# Molecular Recognition of Ribokinase by a Minibinder

The target is ribokinase from Actinomycetes.

Target sequence: MGRVAVVGSLNVDLVTGVERHPRPGETVRGEGLEHRPGGKGANQALAAARAGARTTLVGRVGDDAAGSSYLIGLRREDVDVSRVRRTRGTPTGHALIVVDGSGENTIVIAAGANGELTPDDVEDCADVVREADVLLLQLEVPLPAVEAAARLARGAGTRVLLNPSPVTALGPSLLDHVDLVVANEDEARSLGGWDGPLITTLGARGARWRAPRVDLHRDALRVDVVDTTGAGDALAGAVAAALADGLDEAAALERGVAAGARAATHDGAQDWLLD

Starting binder sequence: SKEEQLLEYAKKKLGISDDDIKEVEVDAWYDDDDDDDDDDLKVAILIELKNGTTAIVMPDGEIVIN

Here is the predicted structure of the unmutated complex.
């Protein structure tokens, strides 16, 4: 059984629907309010665990009910959350999501406890990172913590997968320690200075894996899309799990594309609920 | 145990009995800054009721219902 370590975010997503997005200064009436578990770290950890990997999440939640509810939910799905720390005086991270009648999102991130993750927190989990077959990283926690995790993994021979999302400027202090980037087209375009292995997600056209000795494409089955939220995270987690199991690039990509397609056919990708 | 004490507290505060409860889950952690091990363990519970209501009961007695 392959081991995946994830260093990343946990968010509670507060989602409401509107007919149209408000302009600055406007008040509009929303339709309902939904609490969804989110955060790229937790989403990717869940996806890796569901793909069969022994998965450990490193991150931070608040010392609050939202944090406890989230960790209980992840534990029910066989994610090891023993390395998620509580953060006094800072709430669990949240995303405020408004969805208009066309399905377009406006998202405001309140990082909360995610913003408190430090290099020292990561060093305290060095055993988890070093013993993993794959380390999976995103950019929803502070870059110094992400860099610390990548350095620990590189020193131990742990394979490093980076989902460089959300888009931010990156340099050699992180990228020199990355073995594979998993990104959508916009993220890949924005990522300067990366000429290493890359999986580009292509939405309905699946994904492409490009490296010096690898050039693979897998189409996604065209399905009735319910909600694309988390499809990229599902792909990243499934690829991480496949690589942790020692599968080759073709098999890993096929599993990733399948996971992404399955996520897109489910409302909110909600195999677990955060109350 | 702390879990049992917290559950009895919650049952009284919410006016529920064991017959109302479908499931109880536990979350527990230690504070890093405290050097008294017996007093450091924090426990929260999630109570799922048969009617679909859930409640989180925090170490300080705060109850959040969803």
């Amino acid at each position: 059984m392959g081991r995946v370590a994830v260093v990343g975010s946990l968010n509670v997503d507060l989602v409401t629907g509107v007919e149209r997005h408000p302009r600055p200064g406007e008040t509009v009436r929303g339709e309902g309010l939904e609490h969804r578990p989110g955060g790229k770290g937790a989403n990717q950890a869940l996806a890796a665990a569901r793909a069969g990997a022994r998965t450990t999440l490193v991150g931070r939640v608040g010392d609050d009910a939202a944090g406890s509810s989230y960790l209980i939910g992840l534990r029910r799905e066989d994610v090891d959350v023993s390395r998620v720390r509580r953060t006094r005086g800072t709430p669990t991270g949240h995303a405020l999501i408004v969805v208009d009648g066309s399905g377009e999102n406006t998202i405001v991130i309140a990082a909360g406890a995610n913003g408190e993750l430090t290099p020292d927190d990561v060093e305290d989990c060095a055993d988890v990172v070093r013993e993993a077959d794959v380390l999976l990283l995103q950019l929803e926690v502070p870059l110094p913590a992400v860099e610390a995790a990548a350095r620990l993994a590189r020193g131990a021979g742990t394979r490093v997968l980076l989902n460089p999302s959300p888009v931010t400027a990156l340099g050699p202090s992180l990228l020199d320690h990355v073995d594979l980037v998993v990104a959508n087209e916009d993220e890949a375009r924005s990522l300067g200075g990366w000429d290493g292995p890359l999986i580009t997600t292509l939405g309905a056209r699946g994904a492409r894996w490009r490296a010096p000795r690898v050039d693979l494409h897998r189409d996604a089955l065209r399905v009735d899309v319910v909600d694309t939220t988390g499809a990229g995270d599902a792909l990243a987690g499934a690829v991480a799990a496949a690589l942790a199991d020692g599968l080759d690039e073709a098999a890993a990509l096929e599993r990733g594309v399948a996971a992404g397609a399955r996520a897109a056919t489910h409302d909110g990708a909600q195999d677990w609920l955060l109350d | 145990s702390k879990e049992e004490q917290l559950l009895e507290y919650a049952k009284k505060k919410l006016g529920i009995s064991d017959d109302d409860i479908k499931e109880v889950e536990v979350d527990a952690w230690y504070d890093d800054d405290d050097d008294d091990d017996d007093d450091d363990l924090k426990v929260a519970i999630l109570i799922e009721l048969k009617n679909g209501t859930t409640a989180i009961v925090m170490p300080d007695g705060e109850i959040v219902i969803n």

All structures and binding effects described here are predicted by computation, not measured.

## The first strand and its surroundings

Bearing p.Glu25Pro/p.Glu48Phe, the binder is predicted to bind far less strongly than the starting sequence, which remains the working design. Binder Glu25 rests against Ile72 and Arg76 of a target helix, while Glu48, on the binder's second strand, grazes that arginine. The variant has no reliable placement; proline may distort the first strand, and both mutations remove negative charge near Arg76.

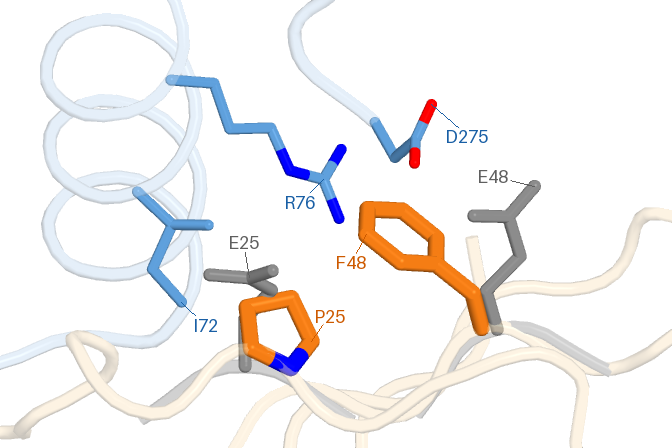
The p.Glu25Pro/p.Glu48Phe variant is overlaid on the earlier pose near target Ile72 and Arg76, with old side chains gray, new ones orange and target residues blue. In every panel, a dashed line is a polar contact in that particular model; the text counts only contacts that most of the models share.

The p.Asp32Glu/p.Glu48Asp variant seems, by prediction, to bind about as strongly as the working design and is not kept. Binder loop residue 32 trades a salt bridge with target Arg85 for one with Arg60, but approaches the like charge of target Asp121. Binder Asp48 pairs with target Arg76, with no net benefit to the variant.

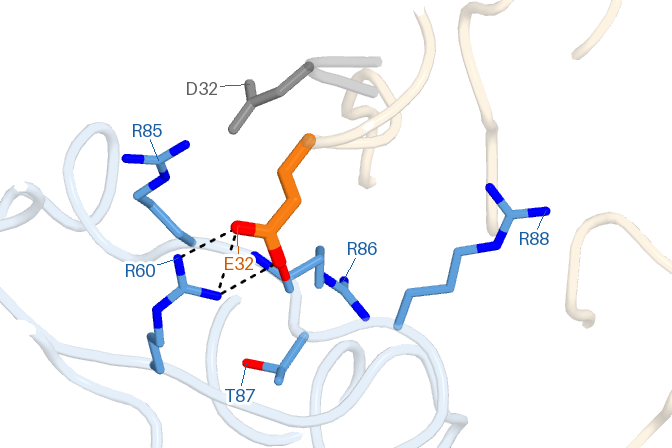
Mutation p.Asp32Glu is shown with target Arg60, Arg85 and Arg88.

With p.Glu23Thr/p.Glu25Leu/p.Asp27Phe/p.Trp29Phe, the prediction is a far poorer binder, and it is discarded. In the working design, Asp27 hydrogen-bonds to target Ser68 and forms salt bridges with Arg75 and Arg86, while binder Trp29 lies against target Asp63 and Arg86. The variant cannot be placed with confidence, plausibly because its first strand loses the acids that complement this arginine-rich surface.

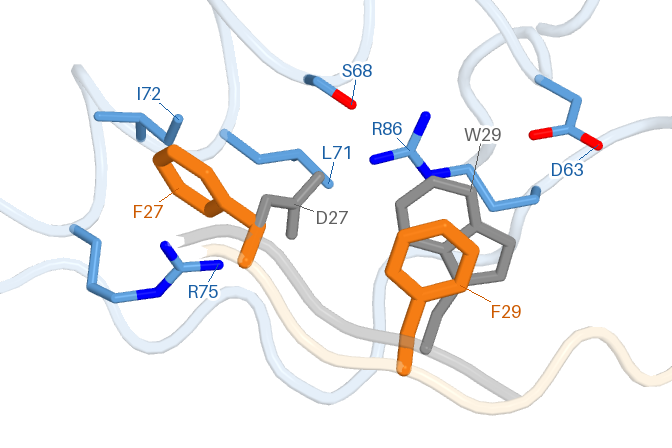
Mutations p.Asp27Phe/p.Trp29Phe are overlaid on the earlier pose beside target Asp63, Ser68, Arg75 and Arg86.

## Facing the target helix

The model says p.Glu25Lys/p.Ala44Val greatly weakens the interface, so the working design stands. No dependable complex emerges, but lysine at binder position 25 would bring positive charge toward target Arg76. Valine also adds bulk where binder Ala44 only brushes target Ser68.

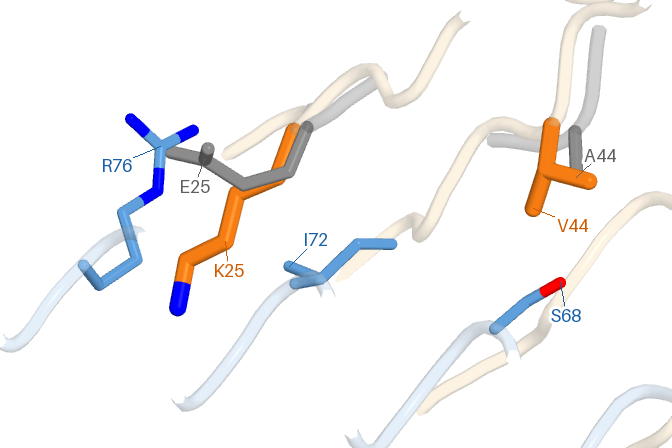
Mutations p.Glu25Lys/p.Ala44Val appear with target Ser68, Ile72 and Arg76.

Carrying p.Val43Ile/p.Leu46His/p.Glu48Lys/p.Ile56Thr, the binder is expected to bind much less strongly and is set aside. Beforehand, binder Leu46 covers target Ile72, binder Ile56 meets target Ala65 and Ser69, and binder Val43 has no lasting contact. The new arrangement is uncertain; lost nonpolar packing and a lysine near target Arg76 are both possible causes.

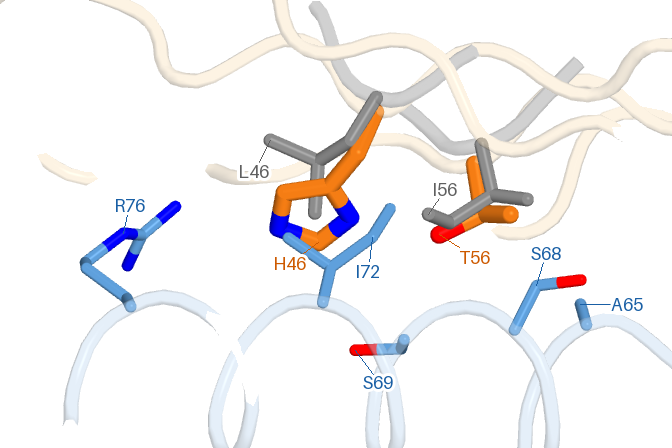
Mutations p.Leu46His/p.Ile56Thr are drawn with target Ala65, Ser69 and Ile72.

The p.Glu25Asp/p.Leu46Gln variant appears in the model to bind more strongly, and becomes the working design. The shorter Asp25 still touches target Ile72 and now forms a salt bridge with Arg76, as does binder Glu23. Binder Gln46 keeps leucine's contact with Ile72 while adding a hydrogen bond to target Ser69. Each mutation adds a polar interaction without leaving Ile72, which may explain the gain, though their shares cannot be separated.

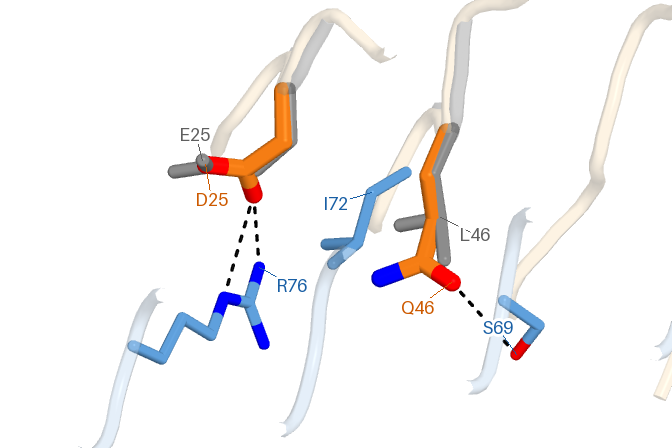
Mutations p.Glu25Asp/p.Leu46Gln are shown with target Ser69, Ile72 and Arg76.

## The outer strands and the loop

Placing p.Ile56Val/p.Asn66Leu in the binder gives a predicted improvement, and both mutations are carried forward. On the binder's third strand, Val56 stays against target Ala65 but no longer reaches Ser69. On the fourth, Leu66 skims that serine, whereas asparagine had no steady partner. These contacts do not readily explain the gain.

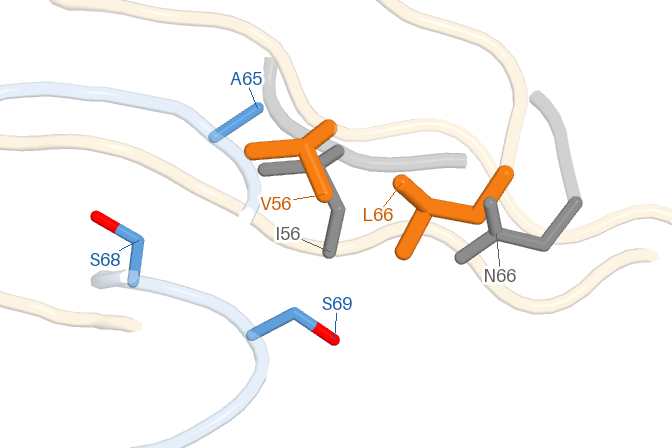
Mutations p.Ile56Val/p.Asn66Leu appear beside target Ala65, Ser68 and Ser69.

According to the model, p.Asp38Met/p.Glu48Thr leaves binding about the same, and it is not adopted. Binder loop position 38 makes no sustained contact with either side chain. Binder Glu48 by now has a salt bridge with target Arg76, which threonine loses, perhaps cheaply because binder Glu23 and Asp25 also engage that arginine.

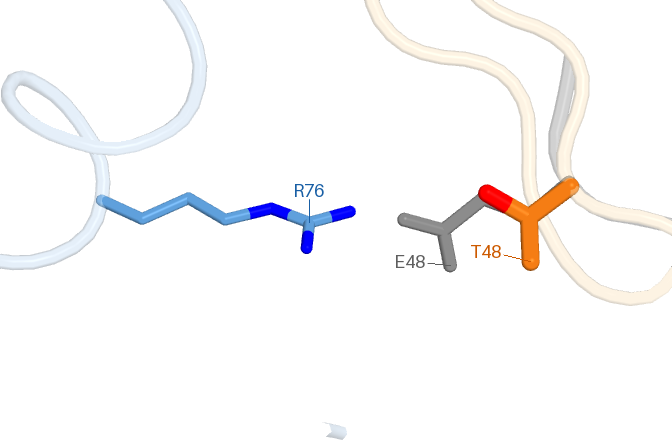
Mutation p.Glu48Thr is drawn with target Arg76.

Bearing p.Glu23Lys/p.Asp33Glu, the binder has essentially unchanged predicted strength, and the working design stays. Lys23 replaces a salt bridge to target Arg76 with a like-charge encounter, while Glu33 in the binder's loop turns a glancing contact with target Arg88 into packing and a salt bridge. The loss and gain may cancel.

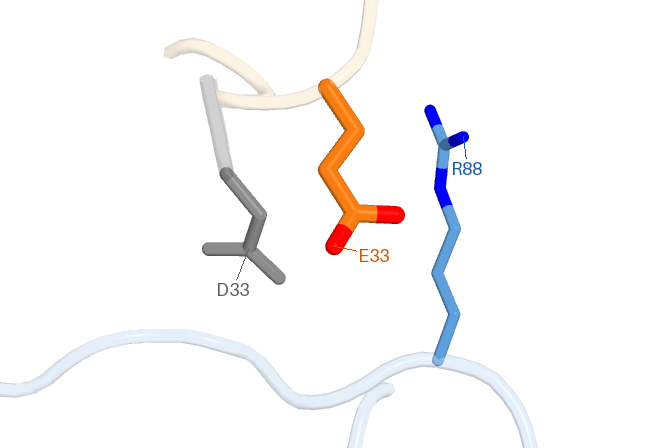
Mutation p.Asp33Glu is shown near target Arg88, with the old binder overlaid on the new pose.

## Hydrogen bonds across the sheet

The p.Val26Ala/p.Asp27Thr/p.Glu48Asp/p.Leu66Gln variant is computed to bind more strongly and takes over as the working design. Ala26 preserves a backbone hydrogen bond to target Arg75, and Asp48 preserves the salt bridge to target Arg76. Thr27 gives up its predecessor's salt bridges and hydrogen bond to target Ser68, yet still sits against Ser68 and Ile72 and hydrogen-bonds to Arg86. Binder Gln66 adds a hydrogen bond to target Ser69, and binder Trp29 gains packing against target Asp63. No single mutation can be credited, but well-fitted neutral groups seem able to stand in for charge pairs here.

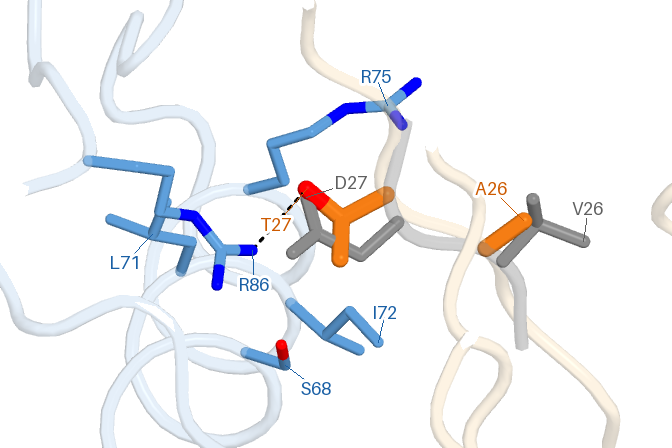
Mutations p.Val26Ala/p.Asp27Thr appear with target Ser68, Ile72, Arg75 and Arg86.

With p.Asp31Arg/p.Ile45Phe/p.Gln46Phe/p.Val56Ile, the expected result is a far poorer binder, which is dropped. It has no trustworthy pose, but Phe46 cannot make glutamine's hydrogen bond to target Ser69. Binder Ile45 has no steady target contact, so enlarging it might disturb the fold. Any effect of reversing binder Asp31's charge near target Asp63, or restoring isoleucine beside target Ala65, is hidden in the combination.

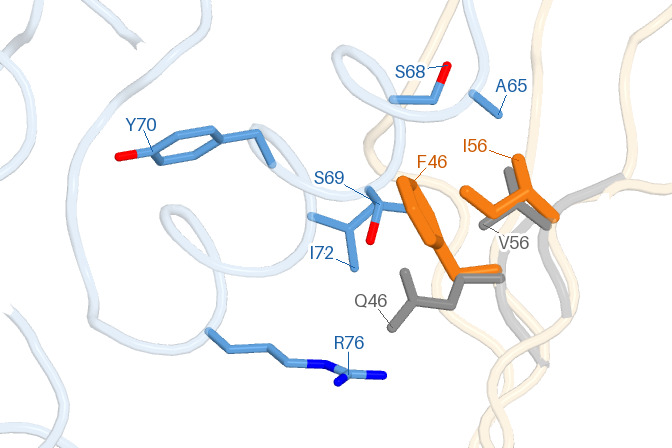
Mutations p.Gln46Phe/p.Val56Ile are overlaid on the earlier pose near target Ala65, Ser69 and Ile72.

The model says p.Glu23Lys/p.Ala26Pro weakens the interface, and neither mutation is kept. Lys23 again sets a positive charge beside target Arg76 in place of a salt bridge. Pro26 retains the backbone hydrogen bond to target Arg75, presumably through its carbonyl, but neighboring binder Thr27 loses its bond to target Arg86, suggesting a shift in the strand.

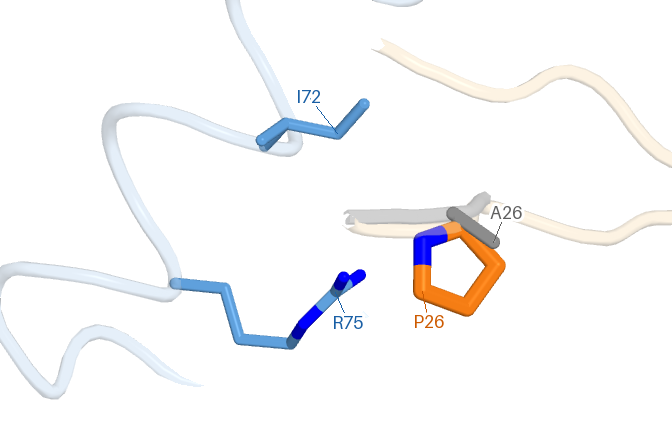
Mutation p.Ala26Pro is drawn with target Ile72 and Arg75.

Carrying p.Trp29Glu/p.Gln66His, the binder is predicted to bind far less strongly and is rejected. In the working design, Trp29 lies against target Asp63 and Arg86 and hydrogen-bonds to the aspartate. Glutamate would replace that broad ring with a charge that repels Asp63, while histidine may not reproduce binder Gln66's bond to target Ser69. Without a reliable complex, both explanations remain tentative.

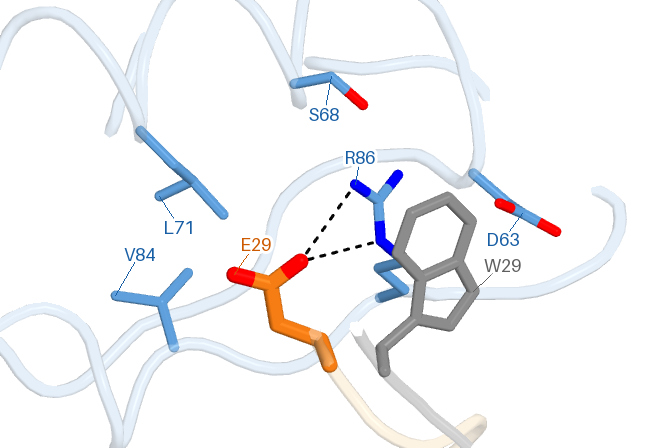
Mutation p.Trp29Glu is shown with target Asp63 and Arg86.

The p.Asp25Glu/p.Trp29Glu variant seems, by computation, to bind much less strongly than the working design, which stands. Its placement is unresolved. Lengthening binder Asp25 may upset the salt bridge to target Arg76, but the starting design accommodates glutamate there, so suspicion falls more on the tryptophan replacement shared with the previous variant.

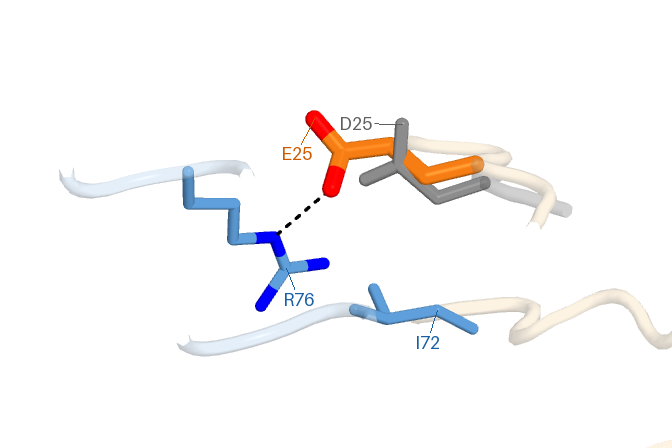
Mutation p.Asp25Glu appears beside target Ile72 and Arg76.

## Along the target from Asp63 to Arg76

Putting p.Asp25Met/p.Ala44Leu into the binder makes it far poorer in prediction, and the pair is discarded. Met25 touches target Ile72 and Arg76 but offers no salt bridge. Leu44 now contacts target Ser68, while binder Thr27 loses both its packing there and its bond to target Arg86, possibly through crowding. Binder Trp29 also stops packing against target Asp63. A new salt bridge from binder Asp31 to target Arg88 does not compensate.

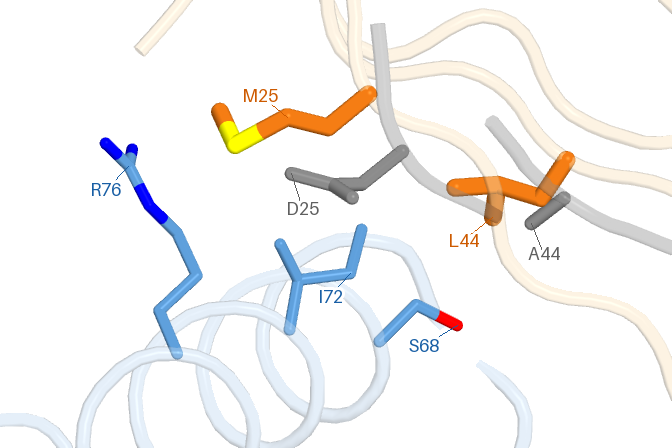
Mutations p.Asp25Met/p.Ala44Leu are drawn with target Ser68, Ile72 and Arg76.

In the model, p.Asp25Asn/p.Val56Leu sharply weakens the interface, so the working design is unchanged. Asn25 resembles aspartate in shape and stays on target Ile72, but lacks the charge to pair with Arg76. Leu56 reaches target Ser68 as well as Ala65. Either the missing charge or the added bulk could be responsible.

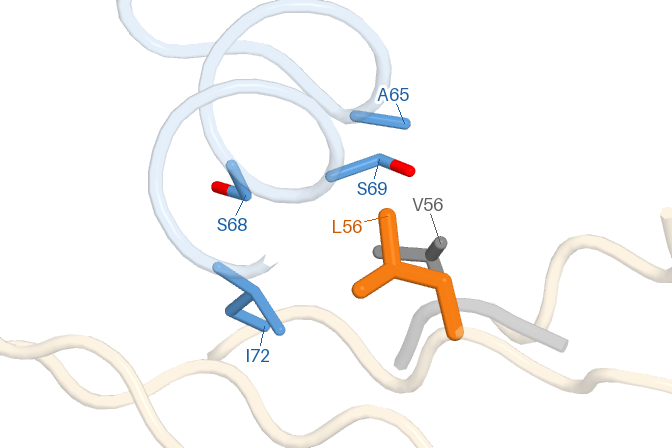
Mutation p.Val56Leu is shown with target Ala65, Ser68 and Ser69.

Bearing p.Asp31Gln/p.Met58Asn, the binder is expected to bind less strongly and is not retained. Gln31 exchanges a like-charge approach to target Asp63 for a hydrogen bond and also contacts target Arg88. On the binder's third strand, however, Asn58 scarcely reaches target Asp64 and Ala65, which methionine covers. That lost packing probably outweighs the gains in the loop.

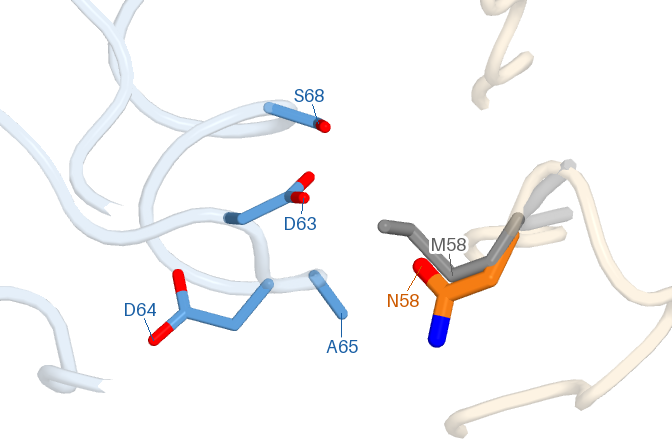
Mutation p.Met58Asn appears with target Asp64 and Ala65.

## The interface as a whole

The best design overall carries p.Glu25Asp/p.Val26Ala/p.Asp27Thr/p.Leu46Gln/p.Glu48Asp/p.Ile56Val/p.Asn66Gln. It is predicted to bind far better than the starting sequence, with a confidently modelled interface.

Final binder sequence: SKEEQLLEYAKKKLGISDDDIKEVDATAWYDDDDDDDDDDLKVAIQIDLKNGTTAVVMPDGEIVIQ

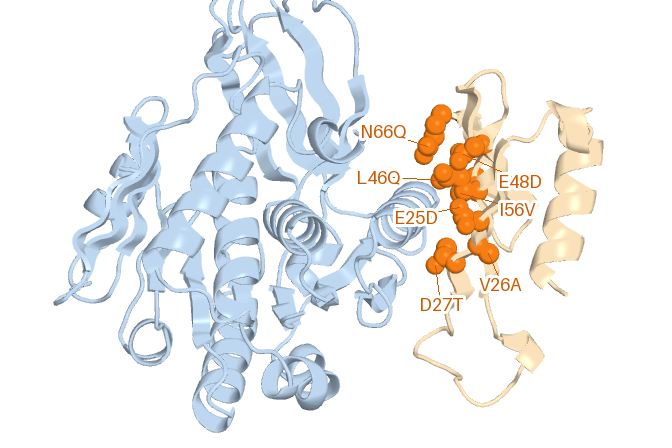
The final complex shows the target in pale blue and the binder in pale orange, with side chains that differ from the start as orange spheres.

The predictions favor a binder sheet that meets the target helix with a mix of acidic, neutral polar and modestly sized nonpolar side chains. Binder position 25 is best served by aspartate, which touches target Ile72 and pairs with Arg76, supported by more dispensable acids at binder positions 23 and 48. Binder position 26 holds target Arg75 through its backbone, Thr27 hydrogen-bonds to target Arg86, and binder Trp29 supplies both a broad ring and a hydrogen-bond donor for target Asp63. Glutamines at binder positions 46 and 66 suit target Ser69, while binder Val56, Met58 and Val64 provide nonpolar cover for target Ala65.

Because every variant combines mutations, the cautions are inferences. The predictions disfavor proline in the binder's first strand, a neutral or positive residue at 25, loss of Trp29, aromatic rings at 27 or 46, extra bulk at 44 and a short polar residue at 58. They also suggest that an added salt bridge in the loop is worth less than preserving the packing and hydrogen bonds of the strands.